Student: How does a nanobody grip a site that offers an exposed loop, with backbone groups to pair and small greasy patches to cover, beside a helix bearing acidic side chains?

Tutor: That is the problem posed by this PASTA domain-containing protein from an unclassified Pseudonocardia. The structures and binding changes we discuss are all computed, not measured.

Student: The target sequence is: MAEPTPIAAAPVATSWTMPNLVGTGLQDAQDAIQTLTSYGIAITKSHDATGAGRRQILDRDWKVCDQNVSPGATITSGTLIDFGAAKLSESC

The starting nanobody, our first template, is: EVQLVESGGGLVQAGGSLRLSCAASGFTGPIYKMTWYRQAPGKEREWVAAINKGGITSYADSVKGRFTISRDNSKNTVYLQMNSLKPEDTAVYYCNVLVITVPEPGQYYWGQGTQVTVSS

Numbering runs sequentially along each chain, and every swap is in the nanobody. In CDR3, Gly106 pairs backbone to backbone with target Asn20 and Val22. With Gly106Ser, would the complex be more or less stable?

Tutor: More stable, the prediction says. Serine loses the Val22 bond but keeps the Asn20 pairing and adds a bond to that residue's backbone, probably anchoring the loop better. This becomes the template.

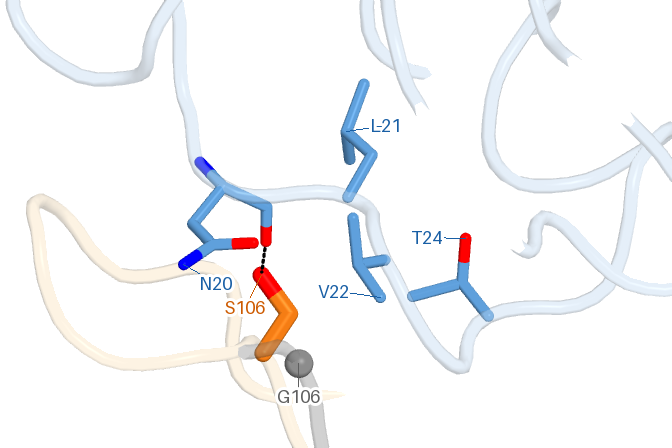
Gly106Ser beside target Asn20, Leu21, Val22 and Thr24, with the old residue gray, the new one orange and the target blue. Throughout, dashed lines are the polar contacts of just the one model drawn; the description keeps to bonds found in a majority of the models.

Student: Gly29 in CDR1 has no steady contact, while Pro103 and Ser106 hydrogen-bond to target Asn20. Could Gly29Phe, Pro103Asp and Ser106Gly boost binding?

Tutor: No, they likely reduce it. Neither Phe29 nor Asp103 finds a lasting partner, and Gly106 gives up serine's extra bond. A looser hold on Asn20 may be responsible.

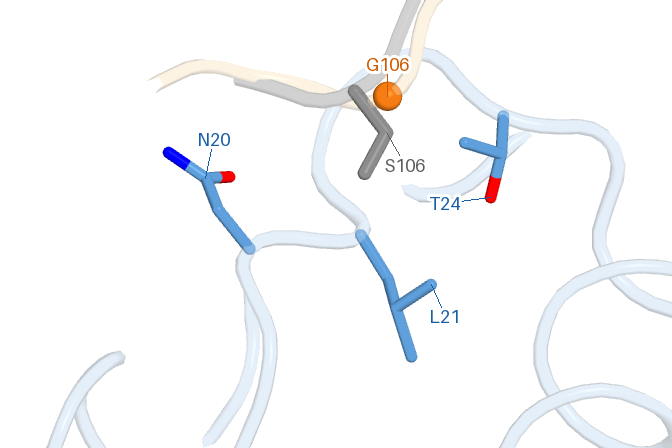
Ser106Gly near target Asn20, Leu21 and Thr24.

Student: In CDR1, Tyr32 bonds to the target helix at Asp31, Ala32 and Thr35, and Lys33 forms a salt bridge with target Asp28. Pro105 rests on target Asn20. Might Tyr32His, Lys33Asn and Pro105Tyr bind more poorly?

Tutor: Yes, far poorer binding is expected. The nanobody docks differently, with His32 on target Leu21, Asn33 at Pro19 and Asn20, and Tyr105 grazing Thr35. Losing both CDR1 holds on the helix may explain the shift.

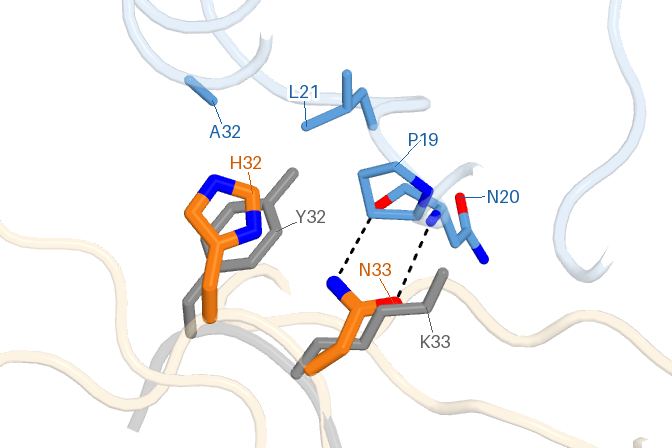
Tyr32His and Lys33Asn near target Pro19, Asn20, Leu21 and Ala32, with the old binder laid onto the new pose.

Student: Besides those helix contacts from Tyr32 and Lys33, Leu98 in CDR3 leans on target Asp28. Is a candidate with Tyr32Gly, Lys33Phe and Leu98Trp an improvement?

Tutor: No, it's a large predicted step backward, with no reliable binding pose. Plausibly glycine leaves the helix uncovered, while two aromatics crowd an aspartate that has lost its positive partner.

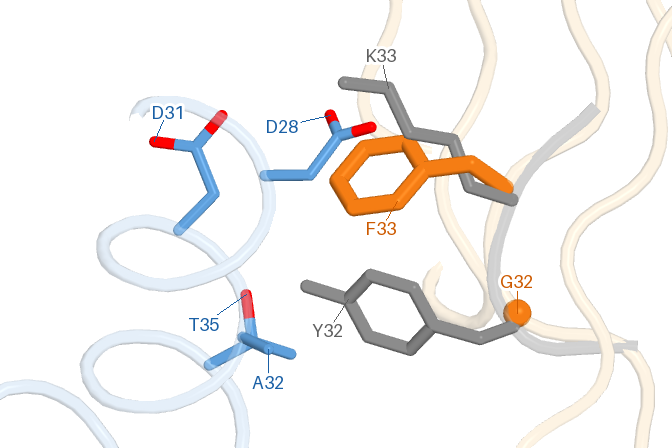
Lys33Phe and Tyr32Gly laid onto the earlier pose, near target Asp28, Asp31, Ala32 and Thr35.

Student: Val102 sits against target Pro19 and Pro71, and Ser106 holds target Asn20. Is binding preserved with Val102Tyr and Ser106Trp?

Tutor: No, it's predicted to fall sharply, and the placement becomes uncertain. Two large rings may not fit where the chains approach so closely.

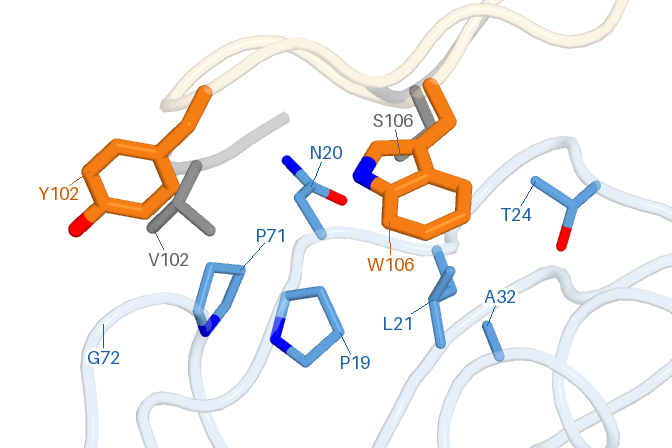
Ser106Trp and Val102Tyr near target Pro19, Asn20, Thr24 and Pro71.

Student: Tyr32 lies on the helix, and Ile100 covers target Pro19, Leu21 and Ala32. Tyr108 contacts target Thr24 and hydrogen-bonds to Asp28 and the Gly25 backbone. Should I expect Tyr32Trp, Ile100Lys and Tyr108Arg to leave binding intact, or change it?

Tutor: Expect a change, much for the worse. No convincing complex emerges. Putting lysine's charge on a nonpolar patch looks costly, though any of the three could contribute.

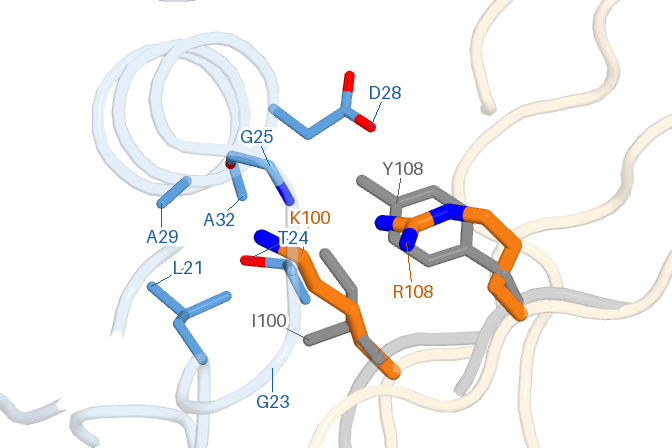
Tyr108Arg and Ile100Lys laid onto the earlier pose, near target Leu21, Thr24, Gly25, Asp28 and Ala32.

Student: With just Tyr108Ile, replacing that partner of target Thr24, Gly25 and Asp28, would the complex be more or less stable?

Tutor: Far less stable in the model, with no dependable pose. This lone swap shows that Tyr108 matters, probably because isoleucine supplies neither its flat ring nor its hydrogen-bonding hydroxyl.

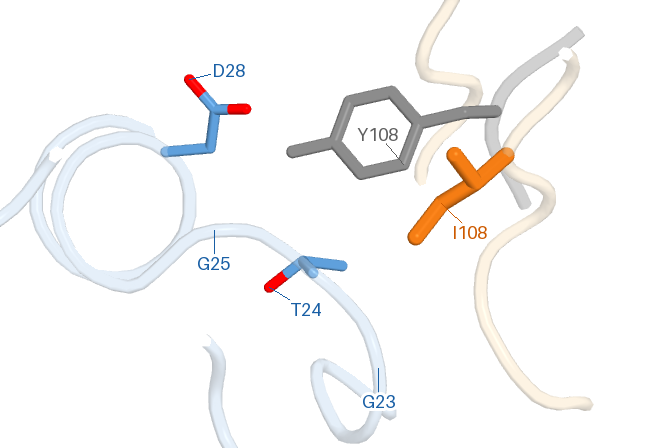
Tyr108Ile near target Gly23, Thr24, Gly25 and Asp28.

Student: Thr101 and Ser106 both pair with the backbone of target Asn20. Could Thr101Arg and Ser106Thr boost binding?

Tutor: No, they likely reduce it greatly. Thr106 keeps serine's bonds and reaches target Thr24, but Arg101 only brushes Asn20. Ile100 also leaves target Leu21, and Pro105 leaves Asn20. Either swap may have nudged CDR3 out of place.

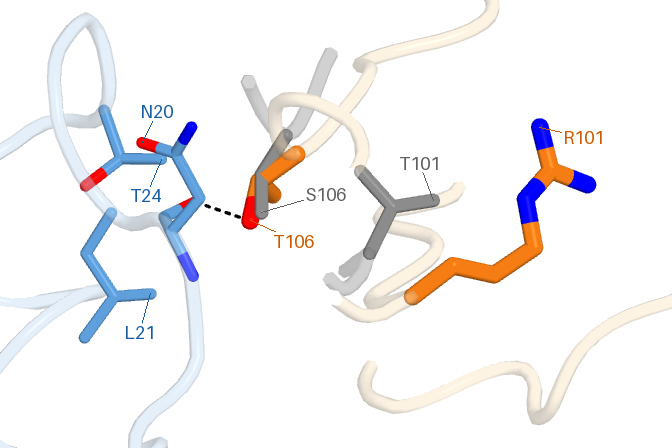
Ser106Thr and Thr101Arg near target Asn20, Leu21 and Thr24.

Student: Tyr32 bonds to target Thr35 and the backbone of Asp31 and Ala32, while Asn52 in CDR2 just grazes Thr35. Might Tyr32Leu with Asn52Glu bind more poorly?

Tutor: No, it should bind far better, and it becomes the template. Leu32 lies against those three helix residues without hydrogen bonds, so nonpolar packing may suit that surface. Yet Glu52 sits near the like charge of target Asp31, and Ile100 loses target Leu21. The contacts don't fully explain the gain, and neither swap can take sole credit.

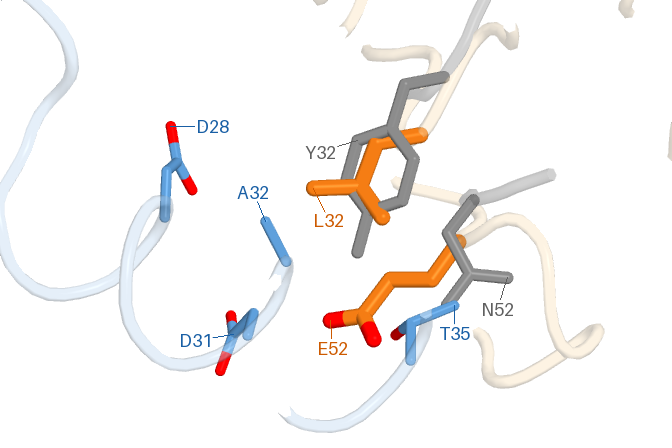
Tyr32Leu and Asn52Glu near target Asp28, Asp31, Ala32 and Thr35.

Student: Leu98 and Tyr108 meet target Asp28, and Ile100 covers target Pro19 and Ala32. Is a candidate with Leu98Arg, Ile100Val and Tyr108His an improvement?

Tutor: No, it's predicted to be much worse, without a trustworthy pose. Arginine might seem suited to an aspartate, but histidine and valine are shorter than what they replace and may fail to reach.

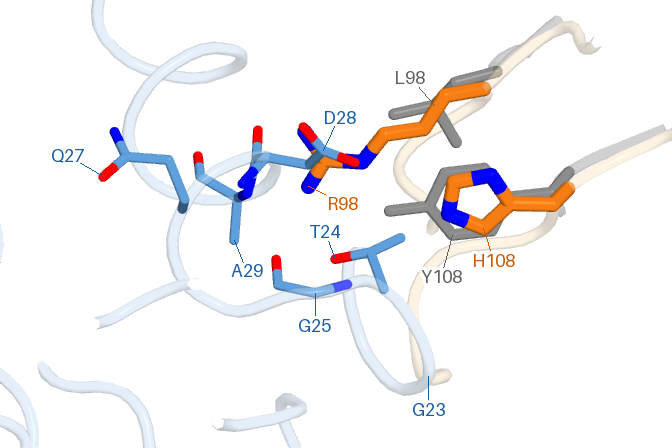
Tyr108His and Leu98Arg laid onto the earlier pose, near target Thr24, Gly25, Gln27 and Asp28.

Student: In CDR2, Glu52 is near target Asp31 and Lys53 rests on target Thr35. Is binding preserved with Glu52Asp and Lys53Ser?

Tutor: Yes, essentially preserved in the prediction. Asp52 has no steady contact and Ser53 hardly reaches Thr35. Either these contacts matter little, or less repulsion offsets less packing. The template stays.

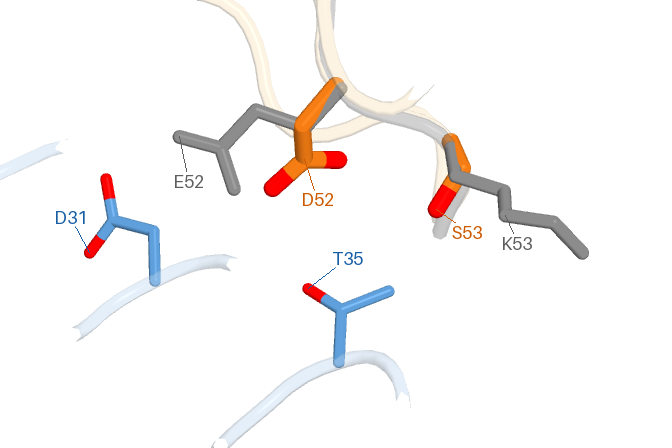
Lys53Ser and Glu52Asp near target Asp31 and Thr35.

Student: Pro30 in CDR1 makes no lasting target contact. Should I expect Pro30Ser to leave binding intact, or change it?

Tutor: Expect it to stay intact. Serine is equally unengaged, and the loop apparently manages without proline's stiffness. The swap isn't kept.

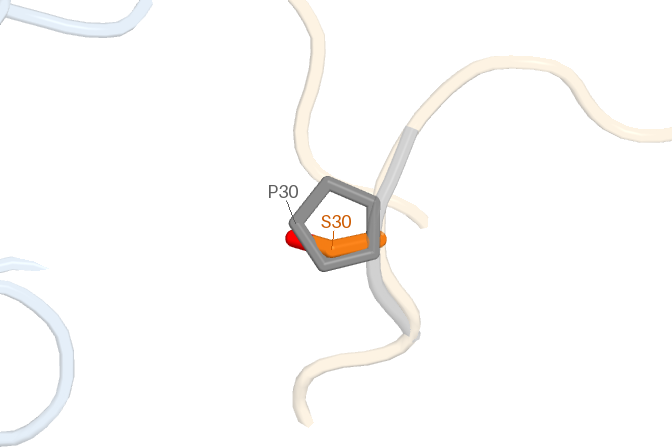
Pro30Ser, with no target residue close enough to draw.

Student: Ile100 and Val102 share target Pro19, and Tyr108 bonds to target Gly25 and Asp28. With Ile100Asn, Val102Leu and Tyr108Phe, would the complex be more or less stable?

Tutor: Much less stable, as modelled, with no settled arrangement. Phenylalanine lacks the hydroxyl and asparagine brings polarity to a greasy patch, so there are at least two suspects.

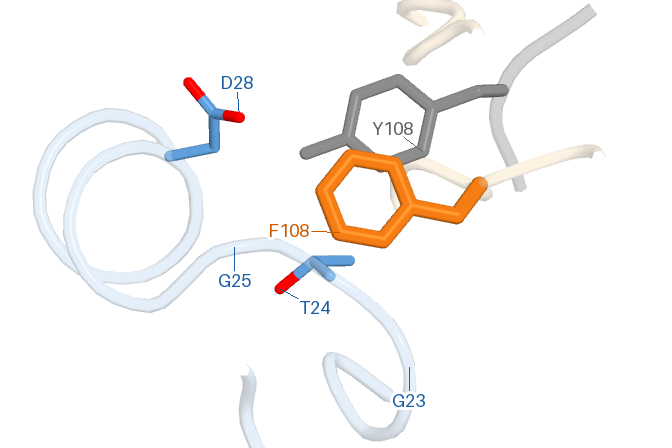
Tyr108Phe near target Gly23, Thr24, Gly25 and Asp28.

Student: Lys33 pairs with target Asp28, and Pro105 touches target Asn20. Could Lys33Glu and Pro105Gln boost binding?

Tutor: No, a steep drop is likely, and no credible pose remains. Glutamate would turn attraction to Asp28 into repulsion, while losing proline may also loosen CDR3.

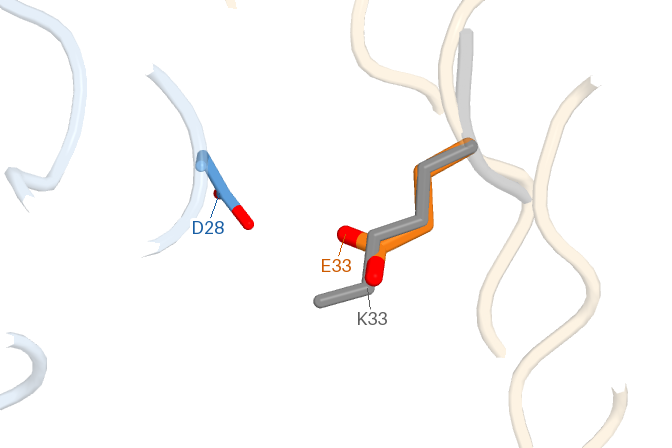
Lys33Glu laid onto the earlier pose, near target Asp28.

Student: Thr101 holds target Asn20 through its backbone. Might Thr101Lys bind more poorly?

Tutor: No, binding should be similar, so the template stands. Lysine keeps that bond, which needs no side chain atoms. Positive charge here is therefore unlikely by itself to explain the Thr101Arg and Ser106Thr result.

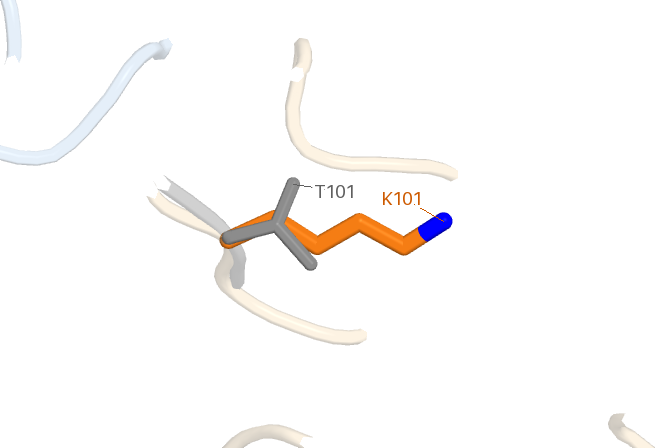
Thr101Lys, with no target residue near enough to show.

Student: Leu32 covers target Asp31, Ala32 and Thr35, Lys53 touches Thr35, and Thr101 pairs with target Asn20. Is a candidate with Leu32Phe, Lys53Ile and Thr101Lys an improvement?

Tutor: Yes, a predicted improvement, and all three enter the template. Phe32 covers the same residues, Ile53 skims Thr35 and Lys101 keeps the backbone bond. Lys33 gains a salt bridge to target Asp31, Glu52 bonds to Thr35, and framework Trp47 meets target Arg60. Since Thr101Lys alone is neutral, the other swaps may be seating the helix better.

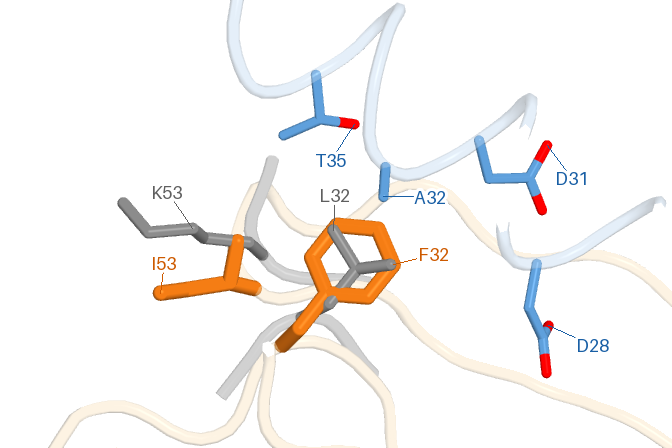
Leu32Phe and Lys53Ile near target Asp28, Asp31, Ala32 and Thr35.

Student: Phe32 lies on that helix, and Pro103's backbone bonds to target Asn20. Is binding preserved with Phe32Tyr and Pro103Ser?

Tutor: No, it's heavily reduced in the prediction. Tyr32 restores its hydrogen bonds to the helix, but Ser103 loses Asn20, and Val102 slides from target Pro19 to Thr17. Proline may shape the loop, and tyrosine's bonds may not repay the cost of taking its hydroxyl out of water.

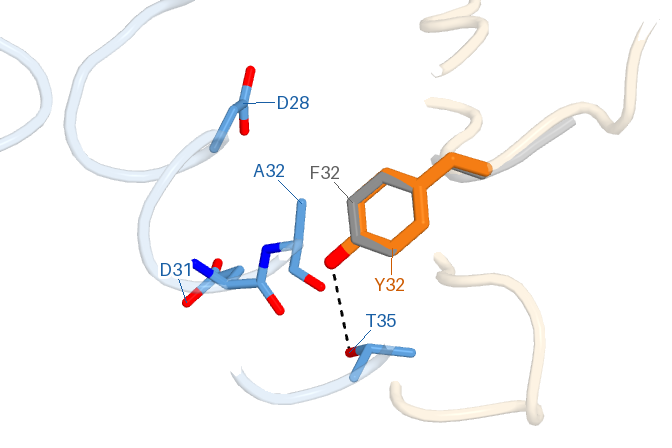
Phe32Tyr near target Asp28, Asp31, Ala32 and Thr35.

Student: Pro105 rests on target Asn20, and Tyr108 spans target Thr24, Gly25 and Asp28. Should I expect Pro105Tyr and Tyr108Gln to leave binding intact, or change it?

Tutor: Expect a large change for the worse, with the docking left in doubt. Glutamine can hydrogen-bond but probably cannot match tyrosine's reach and shape. Pro105Tyr may add to the loss.

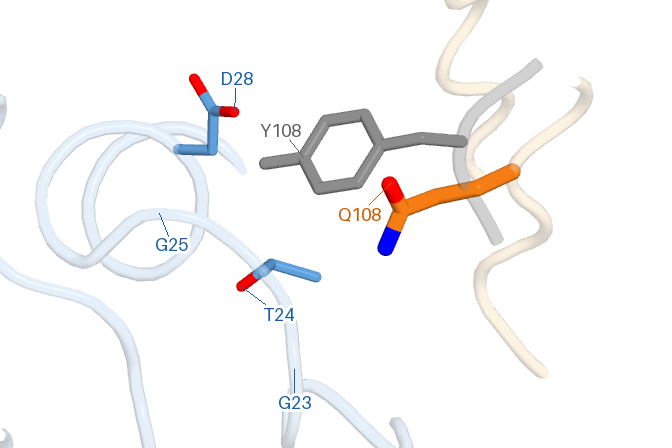
Tyr108Gln near target Gly23, Thr24, Gly25 and Asp28.

Student: Ile56 in CDR2 has no steady contact, and Ile100 bridges target Pro19 and Ala32. With Ile56Val and Ile100Tyr, would the complex be more or less stable?

Tutor: Far less stable, by prediction. Val56 stays unengaged, and Tyr100 keeps Ala32 but loses Pro19. Phe32 also comes off target Asp31, while Val102 picks up target Thr17. The ring may be too bulky between loop and helix.

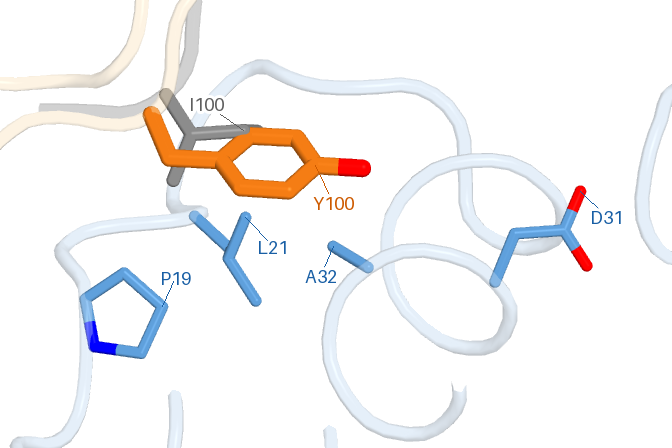
Ile100Tyr near target Pro19, Leu21, Asp31 and Ala32.

Student: Which design comes out best overall?

Tutor: The one carrying Tyr32Phe, Asn52Glu, Lys53Ile, Thr101Lys and Gly106Ser. It has a confidently modelled interface and is predicted to bind far better than the start.

Its sequence is: EVQLVESGGGLVQAGGSLRLSCAASGFTGPIFKMTWYRQAPGKEREWVAAIEIGGITSYADSVKGRFTISRDNSKNTVYLQMNSLKPEDTAVYYCNVLVIKVPEPSQYYWGQGTQVTVSS

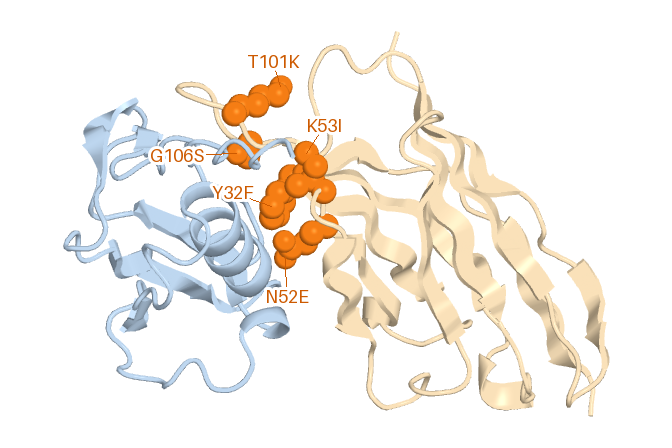
The final complex, with the target pale blue, the binder pale orange and side chains that differ from the start as orange spheres.

Student: So what does this target want from a binder?

Tutor: Along the target loop, the predictions favor a CDR3 that hydrogen-bonds to Asn20 through positions 101, 103 and 106, with a small serine at 106 and prolines retained at 103 and 105. They favor the branched, nonpolar Ile100 and Val102 over target Pro19, and Tyr108 bonding to target Gly25 and Asp28.

On the helix, they favor nonpolar phenylalanine or leucine at binder position 32, positive Lys33 facing target Asp28 and Asp31, and Leu98 beside Asp28. Binder positions 30, 52 and 53 look more forgiving, and 101 accepts threonine or lysine.

They argue against replacing Tyr108, removing or reversing Lys33's charge, putting polar or aromatic residues at 100, and crowding 102 or 106 with rings. Of those warnings, only the one about Tyr108 has support from a single swap; the others are inferred from combinations.